The surface covered here runs across several helices, their neighbouring loops and a short strand of a putative nucleic acid-binding protein from Verrucomicrobiota, possibly a single domain of it. The binder is a nanobody, numbered sequentially along its chain. All structures and outcomes below come from computation, and none has been measured.

Target: MINGLLVDSSFYIDRLRQGRDPLHDLAALSEDWEILTCGVIMVEVCRGFREAKARDRFHEAFSTMIILPTTPKLWQKVMELAWHMDRQGKPMQVTDLTIAASALAVNACLLTKDSDFSRVPGLQILTDLPQ

Starting nanobody: QVQLVESGGGSVQAGGSLRLSCAASGYDFDYGLIAWFRQAPGKGDERVAVIQTFFGAANYADSVKGRFTISQDNAKNTVYLQMNSLKPEDTALYYCASTETVINGKADYNWGQGTQVTVSS

Structure prediction before any mutation:
Amino acid sequence: MINGLLVDSSFYIDRLRQGRDPLHDLAALSEDWEILTCGVIMVEVCRGFREAKARDRFHEAFSTMIILPTTPKLWQKVMELAWHMDRQGKPMQVTDLTIAASALAVNACLLTKDSDFSRVPGLQILTDLPQ
Amino acid sequence: QVQLVESGGGSVQAGGSLRLSCAASGYDFDYGLIAWFRQAPGKGDERVAVIQTFFGAANYADSVKGRFTISQDNAKNTVYLQMNSLKPEDTALYYCASTETVINGKADYNWGQGTQVTVSS
């Protein structure tokens, strides 16, 4: 029914670097999409603000989204994925593997500007907002 | 090499059920994605179900949600599509496809040849 969209840190950061407001861009998204986040994304985005007011605005926005949990079961899958990716010669940072595993666990699309995610088997990727 | 062979198609009356099988040799069931597509006469391809096989997580097109269920049996290297409450508009050539990654709705799929499903009134 509603498609899940996990929005990677790189999308937020890219929009902000362009002088655009990623929260407004996401709010314009059709009702067919459910915006998802997770702890790693929240931390990566919020830690990058110089001003507490901007940090708090994004923290509040994230708090209204569906926050995918990083459970012990997900960590087990992250360990398995990391081992697999290393054996394929395509190592990835643990934070990115956690984001990828979160999307895979619910078969959501990952909206990201980071092409490294294309290495992850089974991932459905969007490089810009869906129409 | 990945090879996909569909089976289980046939004719059924509206309201009936069918189960399609996709035998996937050479596919790594721990890592990747299998999708079922259909092509109705005079229409383009529609991806009706997809399973991310690392977690077994599935998604469905709105047209089949609640009626179709995709599942996997890793021991048999097979993905299934259970189709319930079939309607005449479900009549199509059904085929499975595998890929590692989908980017902006596009992928290098390995395609099966398909199995025909016909639903009569």
């Amino acid at each position: 029914m509603i498609n899940g969209l996990l929005v990677d840190s790189s999308f937020y950061i890219d929009r902000l670097r362009q002088g655009r407001d990623p929260l407004h861009d996401l709010a314009a998204l059709s009702e067919d999409w459910e915006i998802l986040t997770c702890g790693v994304i929240m931390v990566e985005v919020c830690r990058g603000f110089r001003e507490a007011k901007a940090r708090d605005r994004f923290h509040e926005a994230f708090s209204t989204m569906i926050i995918l949990p990083t459970t012990p079961k997900l960590w087990q899958k992250v360990m398995e994925l990391a081992w697999h990716m290393d054996r394929q010669g395509k190592p990835m940072q643990v934070t990115d593997l956690t984001i990828a595993a979160s999307a895979l666990a619910v078969n959501a699309c990952l909206l990201t500007k980071d092409s490294d995610f294309s290495r992850v088997p089974g991932l459905q990727i969007l490089t810009d907002l869906p129409q | 090499q990945v090879q996909l062979v569909e089976s289980g198609g046939g004719s059924v009356q509206a309201g009936g059920s069918l189960r399609l099988s996709c035998a996937a040799s050479g596919y790594d069931f721990d890592y990747g994605l299998i999708a079922w597509f259909r092509q109705a006469p005079g229409k383009g391809d529609e991806r009706v179900a997809v399973i991310q096989t690392f977690f077994g997580a599935a998604n469905y097109a709105d047209s089949v949600k609640g009626r179709f269920t995709i599942s996997q049996d890793n021991a048999k290297n097979t993905v299934y599509l259970q189709m319930n409450s079939l309607k005449p508009e479900d009549t199509a050539l059904y085929y499975c496809a595998s890929t590692e990654t989908v980017i902006n709705g596009k992928a290098d799929y390995n395609w099966g040849q398909g199995t025909q499903v016909t639903v009569s009134s």

The starting sequence is the first working design, and each round is compared with the working design of the moment. Every mutation is in the nanobody's binding loops, CDR1 to CDR3.

Q: What does histidine in place of Tyr31, in CDR1, do?

A: It ranks far worse. Tyrosine rests against the target's Leu81, His84 and Pro121, whereas the variant has no reliably modelled complex. A smaller, more polar ring probably suits this largely nonpolar patch less well.

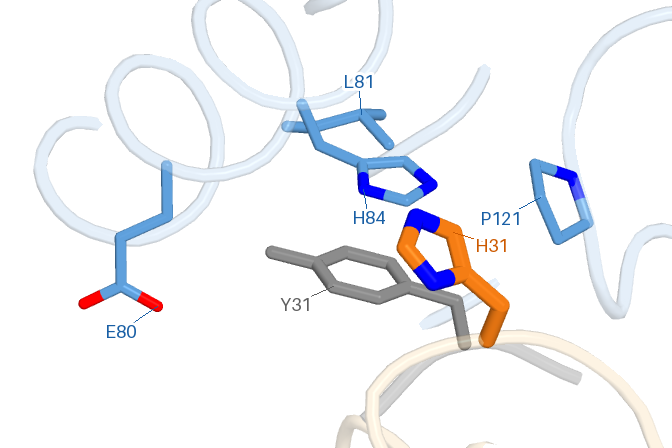
Histidine in place of Tyr31, overlaid on the earlier pose near Leu81, His84 and Pro121, with the old side chain gray, the new orange and target residues blue. In every panel, a dashed line is a polar contact in that particular model; some don't hold up in repeat predictions, and the text doesn't count them.

Q: What about phenylalanine in place of Tyr31, aspartate in place of Gly32 and valine in place of Leu33?

A: Together they are predicted to be very harmful, and the binder's placement becomes uncertain. Gly32 originally grazes the target's Pro121 and Gly122, while Leu33 lies against Gly122 and Gln124. No single mutation can be blamed.

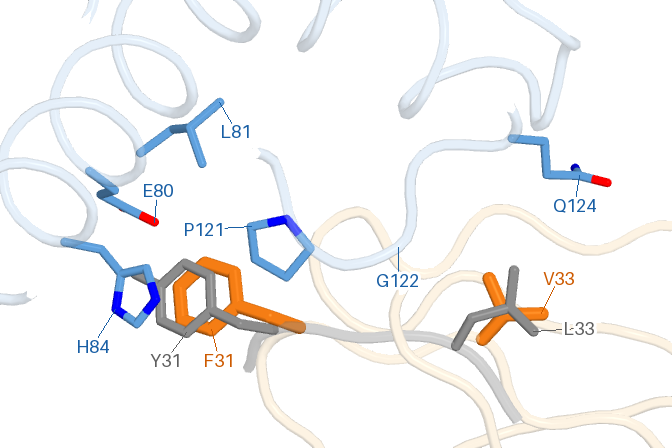
Phenylalanine in place of Tyr31 and valine in place of Leu33, near target Leu81, Pro121 and Gln124.

Q: How does serine in place of Ala58, in CDR2, fare?

A: Predicted affinity decreases sharply, and no dependable pose emerges. Alanine only brushes the target's Asn107, so the contacts do not explain the loss.

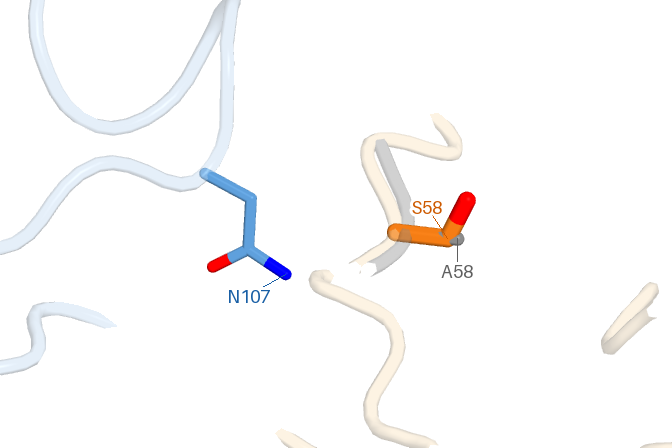
Serine in place of Ala58, overlaid on the earlier pose beside target Asn107.

Q: And aspartate in place of Leu33?

A: This is far inferior by the score. Leucine's contacts with the target's Gly122 and Gln124 give way to an unresolved interface. Replacing a nonpolar side chain with a short, charged one plausibly costs packing and partly buries a charge.

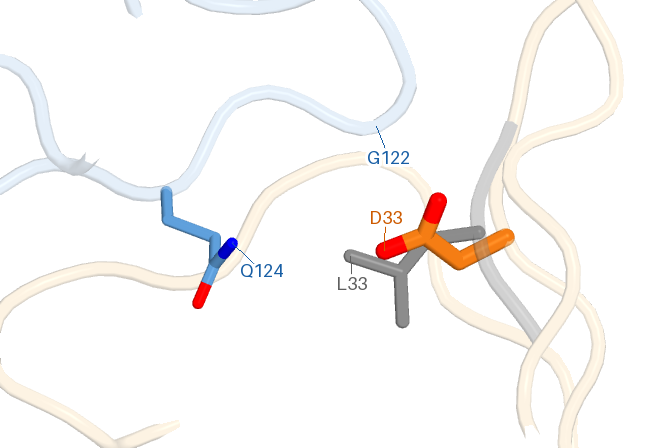
Aspartate in place of Leu33, with target Gly122 and Gln124.

Q: What follows from leucine in place of Gly32, leucine in place of Ile51 and methionine in place of Ala58?

A: The trio ranks far worse, with no trustworthy pose. The original residues only skim the target, Gly32 at Pro121 and Gly122 and the others at Asn107. Crowding or altered loop shape is possible, but the contacts do not settle it.

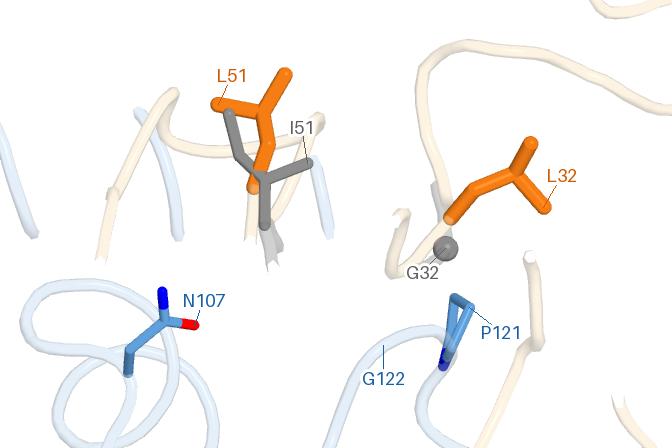
Leucine in place of both Gly32 and Ile51, near target Asn107, Pro121 and Gly122.

Q: Suppose the binder has lysine in place of Asp30, phenylalanine in place of Tyr31 and, in CDR3, asparagine in place of Thr101?

A: Predicted affinity increases, and this becomes the working design. Asp30 has no lasting target contact, but lysine forms a salt bridge with the target's Glu80. Phe31 keeps tyrosine's partners, suggesting the hydroxyl is dispensable. Asn101 retains the hydrogen bond to the target's Ser118 backbone, drops the one to Val120 and packs against Leu123. The new charge pair is an attractive explanation, though the three mutations share the credit.

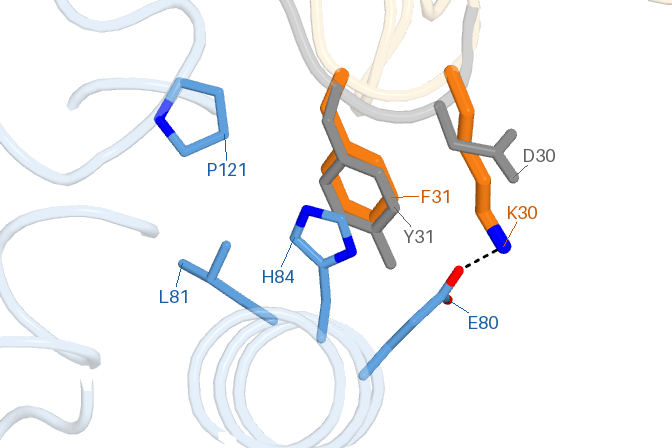
Lysine in place of Asp30 and phenylalanine in place of Tyr31, with target Glu80, Leu81, His84 and Pro121.

Q: What happens with asparagine in place of Asp28, glutamine in place of Leu33 and aspartate in place of Ala58?

A: The combination is predicted to be harmful. Position 28 loses a faint contact with the target's His84, Gln33 only grazes Gln124 where leucine packs, and position 58 stays marginal. The binder's Arg47 and Ala57 also lose hydrogen bonds to target Gln124 and Asn107, respectively.

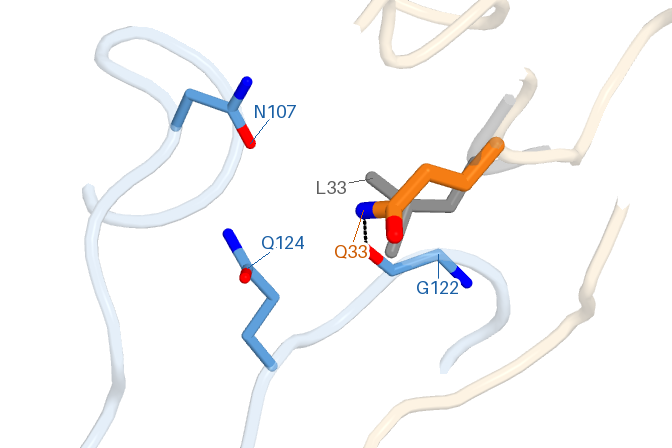
Glutamine in place of Leu33, with target Asn107, Gly122 and Gln124.

Q: How does serine in place of Asn104, in CDR3, compare?

A: It ranks worse. Serine keeps the backbone pairing with the target's Ile125 and a hydrogen bond to Thr127, but loses asparagine's packing on Thr127 and its bond to that residue's backbone. It seems too short to do the whole job.

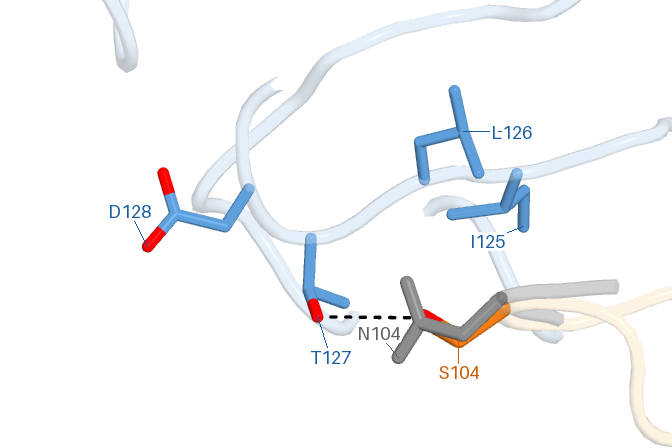
Serine in place of Asn104, beside target Ile125 through Asp128.

Q: And tyrosine in place of Asn104?

A: Predicted affinity decreases steeply, leaving no credible pose. A bulky ring probably cannot reproduce the compact amide's hydrogen bonds to the target's Thr127.

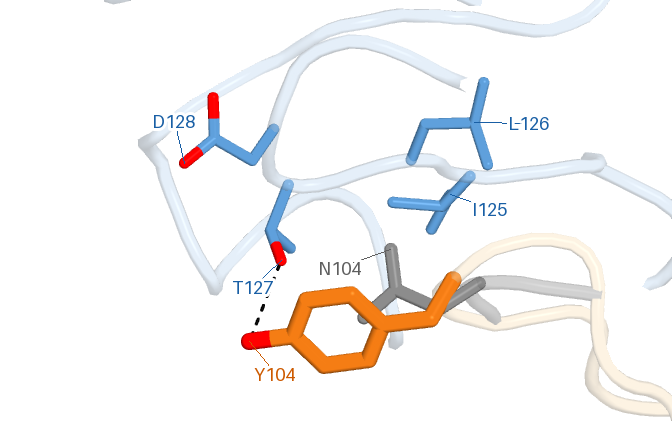
Tyrosine in place of Asn104, beside target Ile125 through Asp128.

Q: What comes of asparagine in place of Phe31, glutamine in place of Phe54 and threonine in place of Asn104?

A: The result is far inferior by the score, and the complex is uncertain. Both lost rings pack against the target's Leu81, with Phe54 also covering Lys77 and Glu80. Polar amides may replace them poorly, although the mutation at 104 could also contribute.

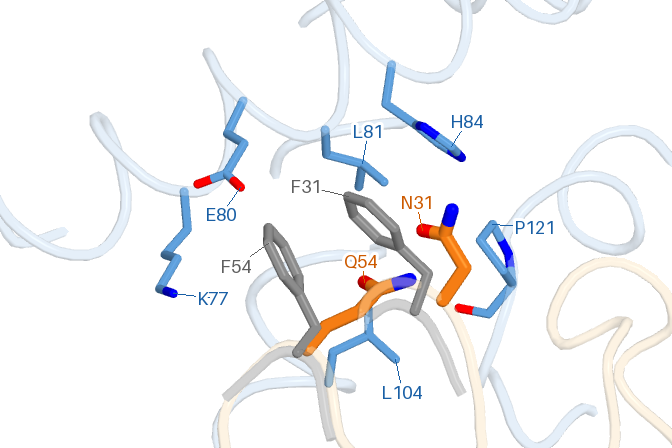
Glutamine in place of Phe54 and asparagine in place of Phe31, overlaid on the earlier pose near target Lys77, Leu81 and Pro121.

Q: What about leucine in place of Ile51, alanine in place of Ile103 and aspartate in place of Gly105?

A: This set ranks far worse and cannot be placed reliably. Only Ile103 has a substantial contact to lose, with the target's Ile125, but the other mutations might disturb loop shape.

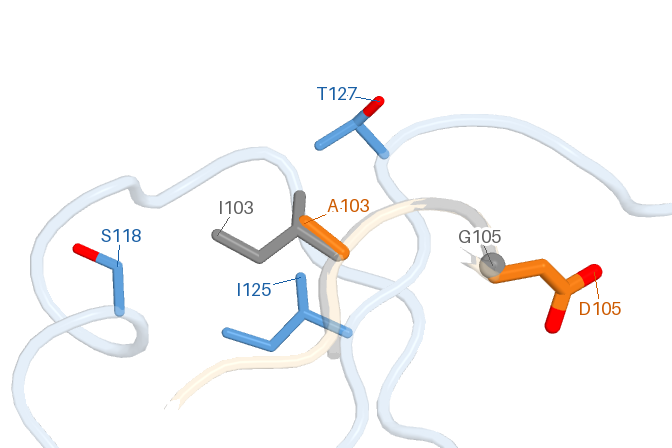
Alanine in place of Ile103 and aspartate in place of Gly105, near target Ser118, Ile125 and Thr127.

Q: How do valine in place of Ala58, tyrosine in place of Asn59 and serine in place of Val102 perform?

A: Predicted affinity decreases. Positions 58 and 59 lose touch with the target's Asn107, including Asn59's hydrogen bond. Ser102 preserves backbone pairing with target Leu123 and Ile125 but lacks valine's packing on Gln124. Any of these losses may matter.

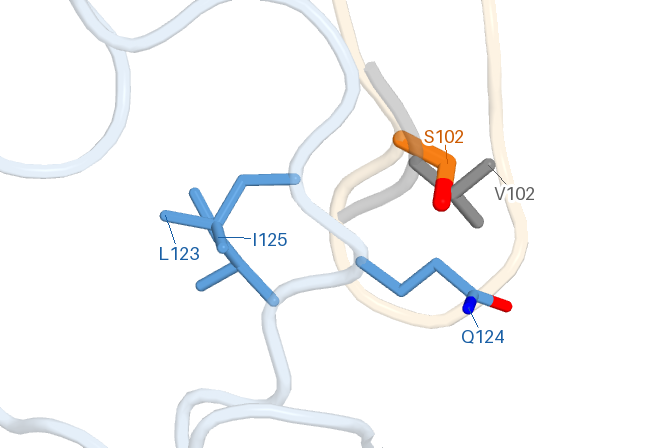
Serine in place of Val102, with target Leu123, Gln124 and Ile125.

Q: What is the effect of valine in place of Ala57?

A: It is predicted to be harmless, scoring about the same, and is not carried forward. Valine still touches the target's Asn107 but loses alanine's backbone hydrogen bond there and its contact with Val106. Gains elsewhere, including a bond from the binder's Gln52 to the target's Leu104 backbone, may compensate.

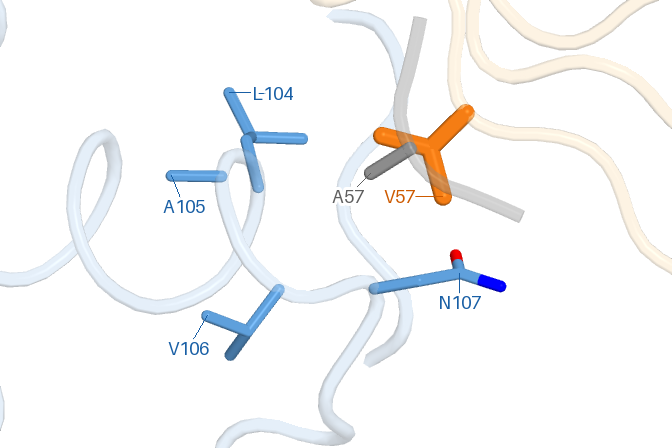
Valine in place of Ala57, beside target Leu104 through Asn107.

Q: What does asparagine in place of Gln52, in CDR2, do?

A: It ranks far better and becomes the working design. Glutamine simply packs against the target's Leu104. Asparagine keeps that contact and adds hydrogen bonds to the Leu104 backbone and to Asn107. Being one carbon shorter apparently positions the amide to meet both partners.

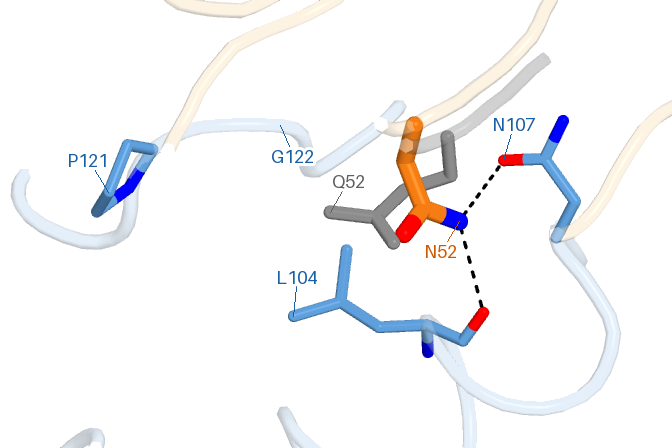
Asparagine in place of Gln52, with target Leu104, Asn107, Pro121 and Gly122.

Q: And leucine in place of Glu100, in CDR3?

A: The variant is superior by the score and takes over as the working design. The backbone hydrogen bond to the target's Gly122 remains, and leucine adds packing against Pro121. Proline's nonpolar ring likely suits a hydrocarbon neighbour better than a carboxylate.

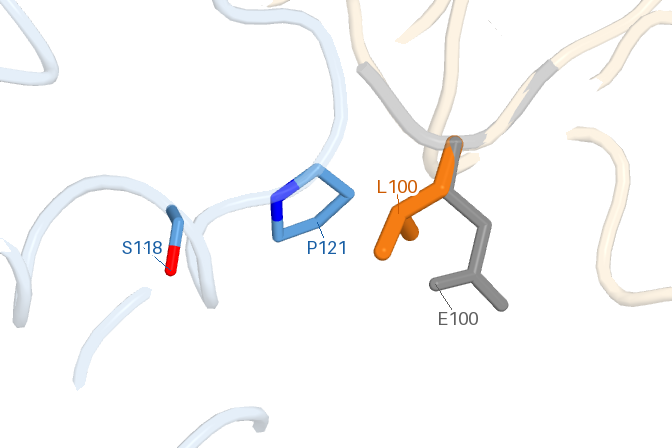
Leucine in place of Glu100, near target Ser118 and Pro121.

Q: What results from lysine in place of Phe31, histidine in place of Gly32 and glutamine in place of Leu33?

A: They are predicted to be very harmful, with no convincing pose. Nonpolar side chains that meet the target's His84, Pro121 and Gly122 become polar or charged, while position 32 gains bulk. Their separate effects are unknown.

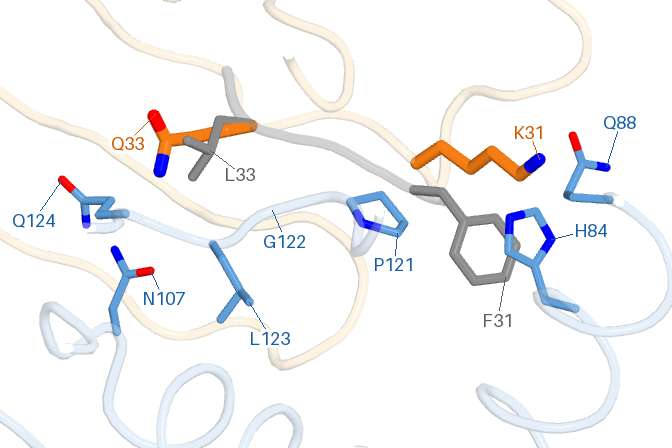
Lysine in place of Phe31 and glutamine in place of Leu33, overlaid on the earlier pose near target His84, Pro121 and Gly122.

The best design overall carries Lys30, Phe31, Asn52, Leu100 and Asn101. It ranks far better than the start, and its interface is modelled with confidence.

Final nanobody: QVQLVESGGGSVQAGGSLRLSCAASGYDFKFGLIAWFRQAPGKGDERVAVINTFFGAANYADSVKGRFTISQDNAKNTVYLQMNSLKPEDTALYYCASTLNVINGKADYNWGQGTQVTVSS

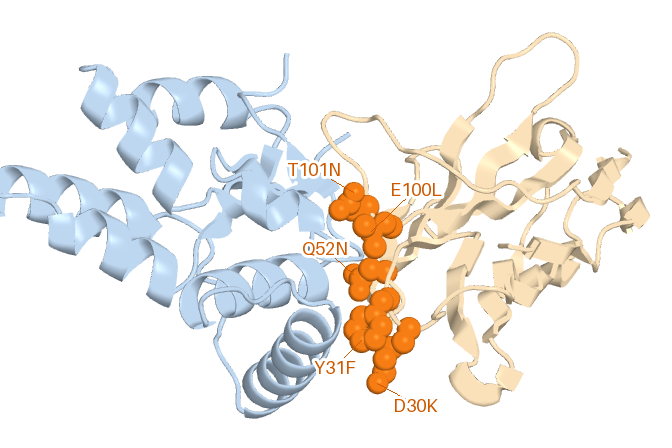
The whole final complex, with the target pale blue, the binder pale orange and the side chains that differ from the start as orange spheres.

For this target, the predictions favor nonpolar cover near Pro121 and Gly122, supplied by the binder's Phe31, Leu33 and Leu100. The binder's Phe54 and Phe55 cover the helices around target Lys77, Leu81 and Leu104, though neither is tested alone. Lysine at 30 complements target Glu80, with its benefit seen only in combination.

At polar sites they favor compact amides, especially binder Asn52 against target Leu104 and Asn107, and binder Asn104 against target Thr127. Asn59 and Asn101 add further hydrogen bonds. CDR3 pairs backbone to backbone with target Gly122, Leu123 and Ile125, while its Val102 and Ile103 provide packing.

The predictions argue against polar or charged replacements at binder positions 31 and 33, and against shrinking or enlarging Asn104. Gly32 and Ala58 also merit caution: they make little contact, yet every variant that alters either ranks worse.